Side-chain replacements in a minibinder against a Pseudomonas LysR-family protein

The target is a regulatory helix-turn-helix protein of the LysR family from Pseudomonas, possibly a single domain of it.

Target sequence: MTGLNKDAELPTPSLVPLHALWFFEAVARQKSFTKASRVLAVTQSAVSKQVRNLENSLGLELFERRGTEVTLTEAGTVLLACVQPMLLSLNQTVQALARATPKNAPE

The site is a mostly helical, largely nonpolar surface, which an 84-residue minibinder meets with its first two helices.

Starting binder sequence: MSERELDRRALKAIARRAARVIRAYRRRGLSGERRRKFERLFAVILQGLGELYEALGFNPEEEPPEDEDLRAFRRLYRRWRRRQ

This is the structural model for those sequences.
Amino acid sequence: MTGLNKDAELPTPSLVPLHALWFFEAVARQKSFTKASRVLAVTQSAVSKQVRNLENSLGLELFERRGTEVTLTEAGTVLLACVQPMLLSLNQTVQALARATPKNAPE
Amino acid sequence: MSERELDRRALKAIARRAARVIRAYRRRGLSGERRRKFERLFAVILQGLGELYEALGFNPEEEPPEDEDLRAFRRLYRRWRRRQ
């Protein structure tokens, strides 16, 4: 209870930015940090750092730490169930707009 | 149906899901440190949904409580906002 004393002294925890949720979802969907980094057009270290930061801010691991496979923990499963529909719907809207209005840079 | 109405329906579906997930976990009776960690997880979910609402031009606090899930979402979101 003491963690809710004053905003100035203990500000509302800085929740990770929305892009960290996006990185998390991409890793979960691709089952690979490397593939997620390619889809997001960022480095693998940037993806790994953002996922680690999200985990640290929660105090919960979102992916299992053992083995070579990328698998979700219970906390990761809970988070994905809520976040994935948010981000998938947004991606589909952006793709639909790109097809209806060819806003792609000349390729 | 307009594209804005489709966006609003999608937001409500996601909000209902978030409320059901959060309430189901709270009913499990988690305690101690694990409860506190999951409450932080729920805050991330609520923040993300609020940001999605705003990005699409809606205010989650103005949603009419059409059903129990949306009423629960509105209560969860308002309580989380007061702690910001």
């Amino acid at each position: 209870m003491t963690g809710l004393n004053k905003d100035a002294e203990l500000p509302t925890p800085s929740l990770v930015p929305l892009h960290a949720l996006w990185f998390f979802e991409a890793v979960a969907r691709q089952k690979s940090f490397t593939k997620a980094s390619r889809v997001l057009a960022v480095t693998q270290s940037a993806v790994s750092k953002q996922v680690r930061n999200l985990e640290n801010s929660l105090g919960l691991e979102l992916f299992e730490r053992r083995g070579t496979e990328v698998t979700l923990t219970e906390a990761g499963t809970v988070l994905l169930a809520c976040v994935q529909p948010m981000l998938l719907s947004l991606n589909q809207t952006v793709q639909a707009l790109a097809r209806a209005t060819p806003k792609n840079a000349p390729e | 149906m307009s594209e804005r109405e489709l966006d609003r329906r999608a937001l409500k579906a996601i909000a209902r899901r978030a409320a059901r997930v959060i309430r189901a976990y709270r009913r499990r009776g988690l305690s101690g440190e694990r409860r506190r960690k999951f409450e932080r997880l729920f805050a991330v979910i609520l923040q993300g949904l609020g940001e999605l609402y705003e990005a699409l031009g809606f205010n989650p606090e103005e949603e009419p409580p059409e059903d129990e899930d949306l009423r629960a979402f509105r209560r969860l979101y308002r309580r989380w906002r007061r702690r910001q």

On the target, Leu58, Ala75, Val78, Leu79, Cys82, Pro85 and Met86 provide hydrophobic surface, while Glu74 and the backbone around Gly59 offer polar partners. All structures and binding outcomes here are computed predictions of interface quality, untested by experiment. Each design is made from the template, the best design so far, and compared with it.

1. The binder receives p.Tyr25Glu and p.Glu51Asp. Tyr25, in helix 1, hydrogen-bonds to target Glu74 and lies against it and Val78; Glu51, in helix 2, grazes target Leu18. The design is a poorer predicted binder, with no reliably modelled complex. Exchanging the ring for a carboxylate plausibly costs packing and repels Glu74, though neither replacement is tested alone.

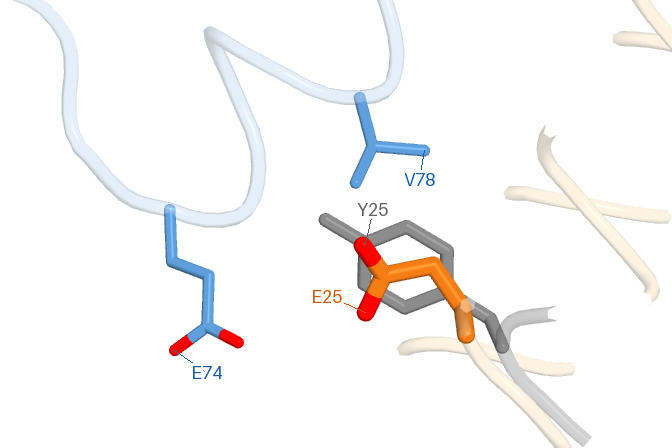
Binder p.Tyr25Glu beside target Glu74 and Val78, with the old side chain gray, the new one orange and target residues blue. In every panel, a dashed line is a polar contact in that particular model; the description keeps to bonds found in a majority of the models.

2. Replacement p.Phe42Arg alters a helix 2 residue that brushes target Val78, and p.Gln84Leu alters the binder's last residue, which has no lasting target contact. Predicted affinity is much lower, and the binder's placement is uncertain. Such sparse contacts do not explain the loss; Phe42 may support the binder's own fold.

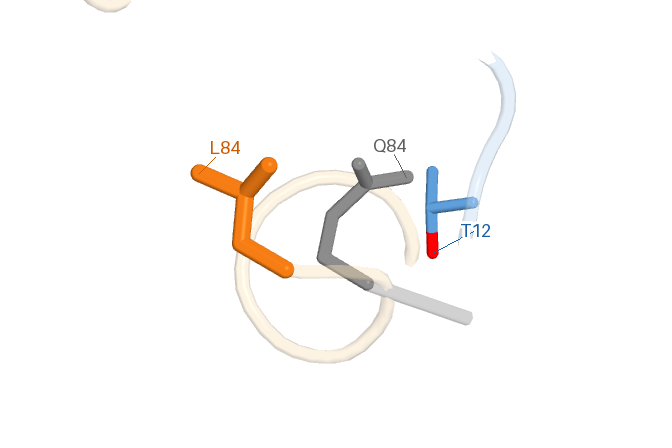
Binder p.Gln84Leu near target Thr12, overlaid on the template's pose.

3. Helix 2 takes p.Arg40Trp and p.Ile45Leu. Arg40 rests on target Leu58 and hydrogen-bonds to its backbone, while Ile45 contacts target Leu79 and Cys82. The pair is predicted to impair binding severely. No dependable arrangement emerges, but tryptophan may be unable to reproduce arginine's hydrogen bond, and leucine's different branching may fit less well.

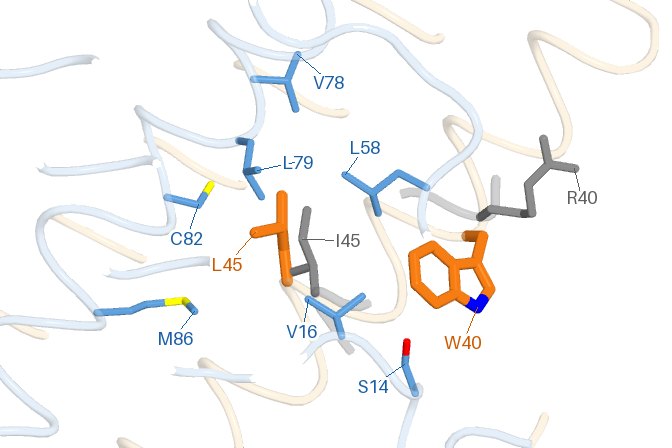
Binder p.Arg40Trp and p.Ile45Leu, with target residues including Leu58, Leu79 and Cys82.

4. This design combines p.Lys37Glu and p.Leu41Ile in helix 2. Lys37 lies against target Gly59 and Leu60, bonding to the Gly59 backbone; Leu41 nestles among target Leu58, Ala75, Val78 and Leu79. It is a much poorer predicted binder, without a trustworthy pose. Glutamate's side chain cannot donate a hydrogen bond, and isoleucine branches closer to the backbone than leucine, so either could be responsible.

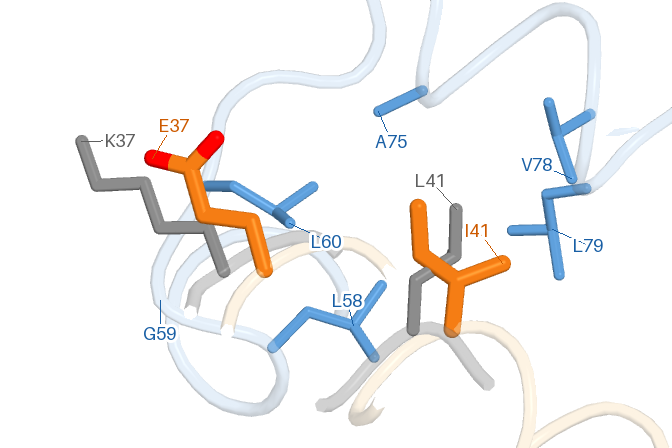
Binder p.Leu41Ile and p.Lys37Glu amid target Leu58, Gly59, Leu60, Ala75, Val78 and Leu79.

5. Here p.Ile14Val shortens a helix 1 residue touching target Pro85 and Met86, and p.Arg40Trp again removes the arginine bonded to target Leu58. The combination is expected to reduce affinity sharply, and its contacts cannot be assigned. Both Trp40 designs fare badly, which casts suspicion on the bulky ring without isolating it.

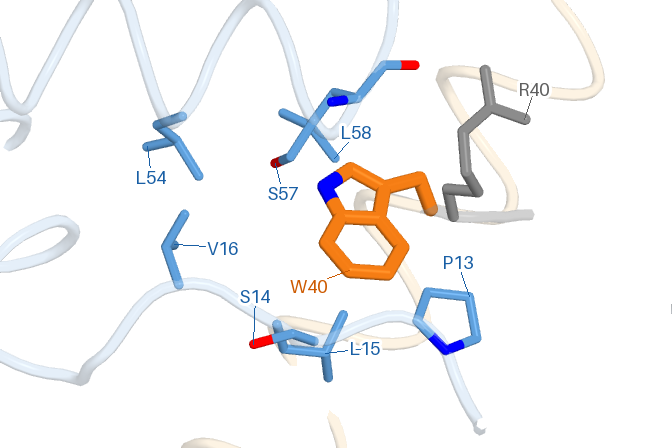
Binder p.Arg40Trp superimposed on the template's pose, near target Val16, Ser57 and Leu58.

6. In helix 2, p.Arg34Tyr replaces a salt-bridge partner of target Glu74, and p.Ile45Pro replaces the residue against target Leu79 and Cys82. Predicted affinity is far lower, and the binding geometry is unresolved. Proline, lacking a backbone NH, probably disturbs the helix, while tyrosine gives up the charge pairing.

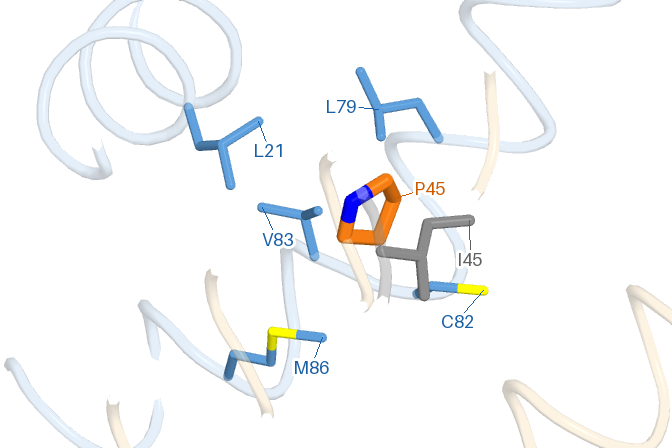
Binder p.Ile45Pro placed on the template's pose, near target Leu79, Cys82 and Met86.

7. Replacements p.Ile45Val and p.Leu52Ala trim helix 2, where Ile45 meets target Leu79 and Cys82, and Leu52 meets target Met86. They are predicted to impair binding. No clear pose results, but smaller side chains may leave the hydrophobic surface poorly covered.

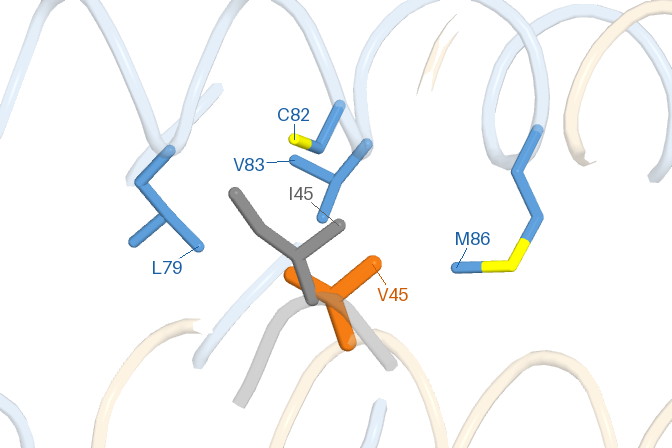
Binder p.Ile45Val with target Leu79, Cys82, Val83 and Met86.

8. Aromatic residues enter through p.Arg17Trp and p.Glu51Tyr. Arg17, in helix 1, hydrogen-bonds to the backbone of target Ala81, whereas Glu51 only skims target Leu18. The result is a far poorer predicted binder that cannot be placed with confidence. The lost arginine bond or the added bulk may be the cause.

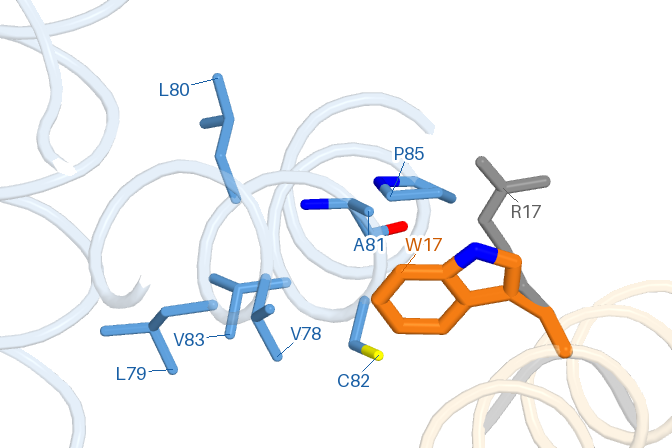
Binder p.Arg17Trp overlaid on the template's pose, beside target Ala81, Cys82 and Pro85.

9. The single replacement p.Leu49Met changes a helix 2 residue that scarcely reaches target Met86. It is predicted to improve binding. Met49 now settles against Met86, probably because its longer, flexible chain spans a gap that leucine leaves. This design becomes the template.

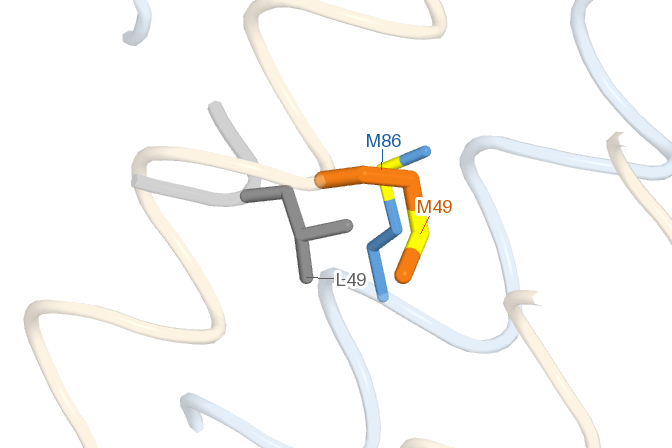
Binder p.Leu49Met next to target Met86.

10. In helix 1, p.Ile14Tyr enlarges the residue lying on target Pro85 and Met86. Predicted affinity is lower. Tyr14 retains only Met86. Binder Arg17 picks up target Pro85 and binder Val44 shifts from target Leu21 to Leu58, while binder Phe38 and Met49 lose target Leu60 and Met86, respectively. The ring appears to unsettle packing across this interface.

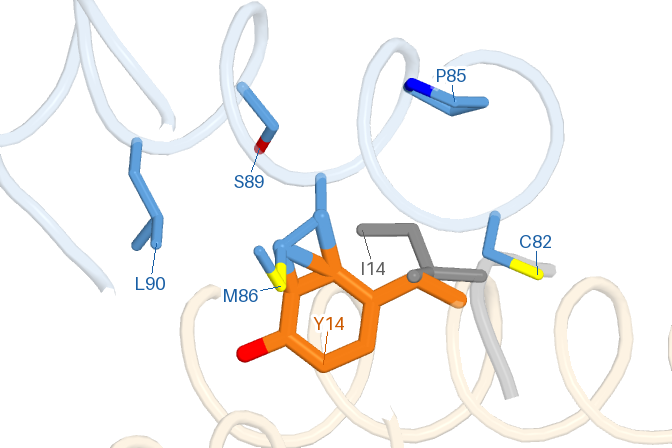
Binder p.Ile14Tyr with target Cys82, Pro85, Met86, Ser89 and Leu90.

11. Helix 2 receives p.Lys37Asn, at the residue engaging target Gly59 and Leu60, and p.Ala55Ile, at one just brushing target Leu90. The design is a better predicted binder and becomes the template. Asn37 keeps both contacts and the Gly59 backbone bond, suggesting that a neutral donor suffices. Ile55 grazes target Leu18, and binder Val44 and Leu56 lose target Leu21 and Thr93, respectively. The contacts leave the gain unexplained.

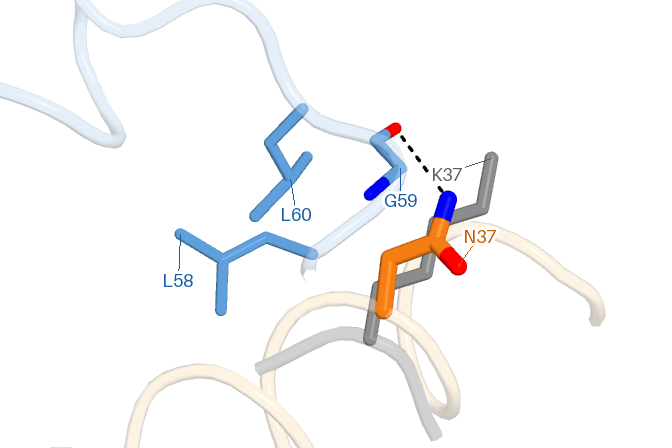
Binder p.Lys37Asn beside target Leu58, Gly59 and Leu60.

12. Hydroxyl groups enter helix 2 through p.Phe38Tyr and p.Leu52Thr. In the template, Phe38 contacts target Leu60 and Ala75, and Leu52 contacts target Met86 and Leu90. The pair is expected to enhance affinity, and both are carried forward. Tyr38 preserves the ring's packing and adds a hydrogen bond to the Ala75 backbone; Thr52 keeps only Leu90. Binder Arg17, Val44 and Leu56 gain packing against target Ala81, Leu21 and Thr93, respectively. The new bond and a closer fit around the smaller threonine may both contribute.

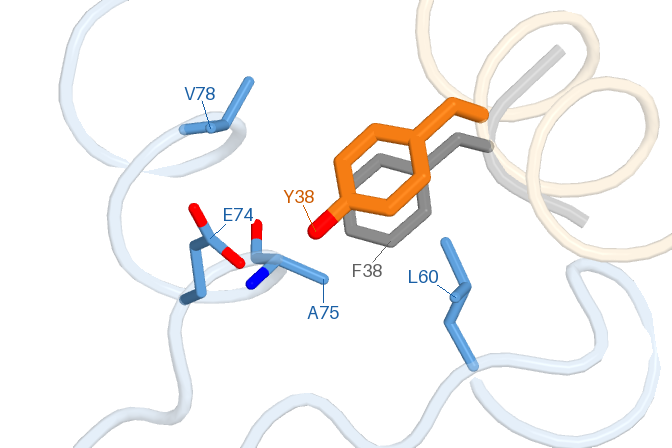
Binder p.Phe38Tyr with target Leu60, Glu74, Ala75 and Val78.

13. Replacement p.Ile14Tyr recurs at the contact with target Pro85 and Met86, now with p.Pro60Ile at a binder loop position lacking steady target contact. Predicted affinity is essentially unchanged, and the template stays. Tyr14 touches target Pro85, Met86 and Ser89, hydrogen-bonding to Ser89 and the Pro85 backbone, while Ile60 finds no partner. Binder Thr52 gains Met86, but Arg17 loses target Ala81. The new bonds may merely offset the cost of accommodating the ring.

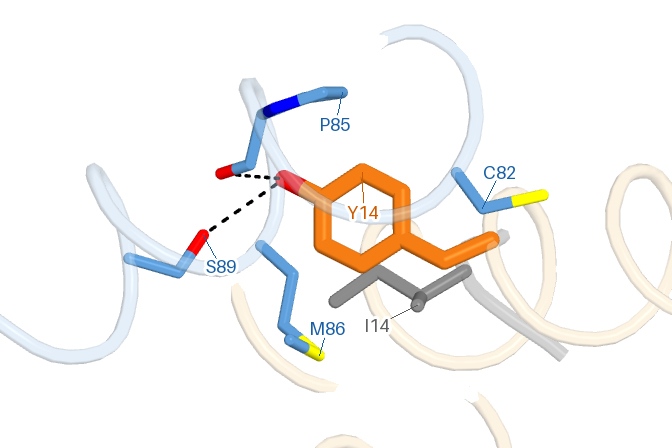
Binder p.Ile14Tyr beside target Cys82, Pro85, Met86 and Ser89.

14. Helix 2 takes p.Thr52Leu and p.Tyr53Met. Thr52 rests on target Leu90, and Tyr53 has no persistent target contact. This is a much poorer predicted binder. Leu52 reaches target Met86 as well as Leu90, and Met53 stays off the interface, but binder Arg17 and Leu56 lose target Ala81 and Leu90, respectively. Leucine may gain its contact at its neighbours' expense.

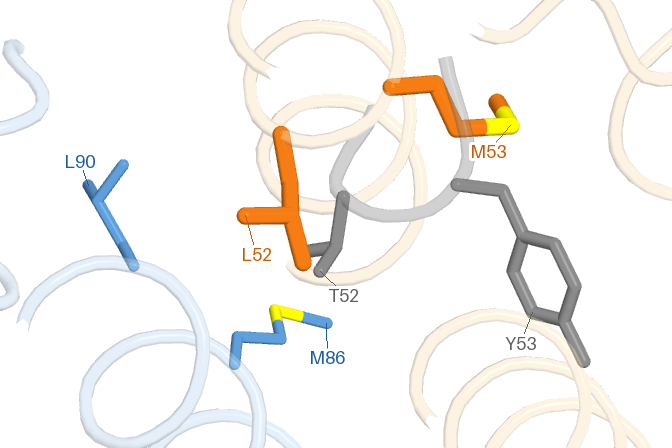
Binder p.Thr52Leu and p.Tyr53Met with target Met86 and Leu90.

15. Next, p.Thr52Leu is made alone, at the same contact with target Leu90. It is predicted to impair binding greatly. Leu52 trades Leu90 for target Met86, binder Leu56 also loses Leu90, and binder Arg40 loses its bond to the target Leu58 backbone. This isolates the value of threonine in this template, where leucine's bulk probably changes how helix 2 sits.

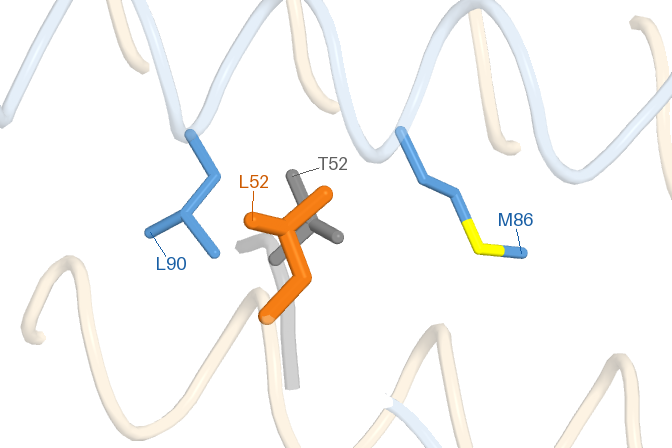
Binder p.Thr52Leu near target Met86 and Leu90.

16. This design pairs p.Gln47Leu with p.Thr52Leu. Gln47, in helix 2, lightly touches target Ser14, Leu15 and Val16, while Thr52 meets target Leu90. Predicted affinity is far lower. Leu47 makes no stable contact, and Leu52 touches target Met86 and Leu90. Binder Leu56 again loses Leu90, a feature of every return to Leu52 and a plausible cause.

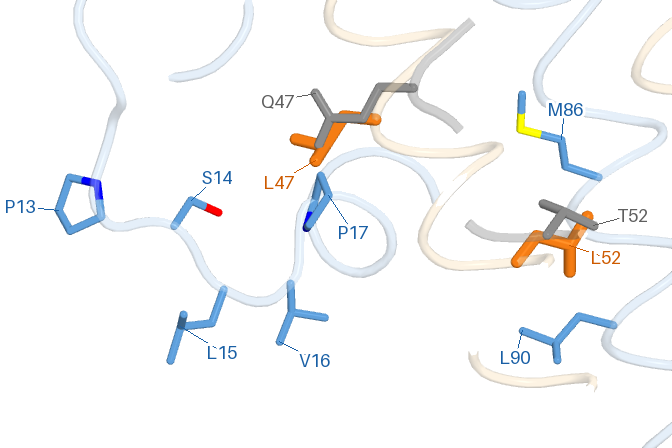
Binder p.Thr52Leu and p.Gln47Leu with target residues including Ser14, Leu15, Val16, Met86 and Leu90.

Design 12 is the best overall and a far better predicted binder than the start, with a confidently modelled interface. It carries p.Lys37Asn, p.Phe38Tyr, p.Leu49Met, p.Leu52Thr and p.Ala55Ile.

Final binder sequence: MSERELDRRALKAIARRAARVIRAYRRRGLSGERRRNYERLFAVILQGMGETYEILGFNPEEEPPEDEDLRAFRRLYRRWRRRQ

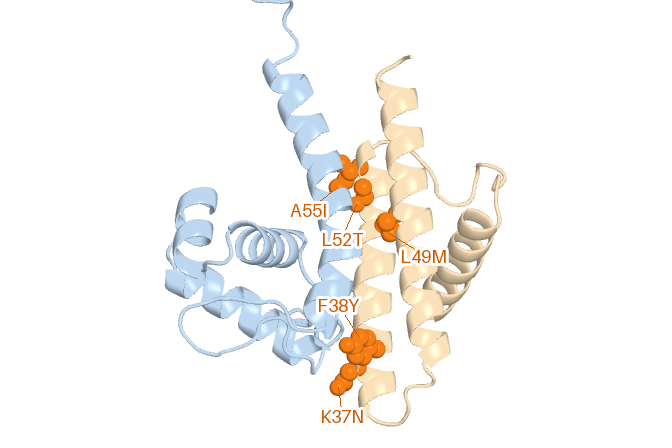
The whole final complex, with the target pale blue, the binder pale orange and side chains that differ from the start as orange spheres.

Against this target, the predictions favor a closely fitted hydrophobic face. On binder helix 2, Leu41 sits among target Leu58, Leu60, Ala75, Val78 and Leu79, while binder Val44, Ile45 and the flexible Met49 cover target Leu21, Cys82 and Met86, respectively. A compact Thr52 shares target Leu90 with binder Ile55 and Leu56. From helix 1, Ile14 covers target Pro85 and Met86, and Val21 and Arg17 meet target Cys82 and Ala81.

Around this face, the predictions favor hydrogen-bond donors. Binder Asn37, Tyr38 and Arg40 engage the target backbone at Gly59, Ala75 and Leu58, and binder Tyr25, Arg28 and Arg34 surround target Glu74. They disfavor leucine at binder position 52 in the final setting and show no benefit from tyrosine at 14. More tentatively, since these replacements are tested only in pairs, they argue against acids at 25 or 37, tryptophan at 17 or 40, arginine at 42, and reshaping Leu41 or Ile45.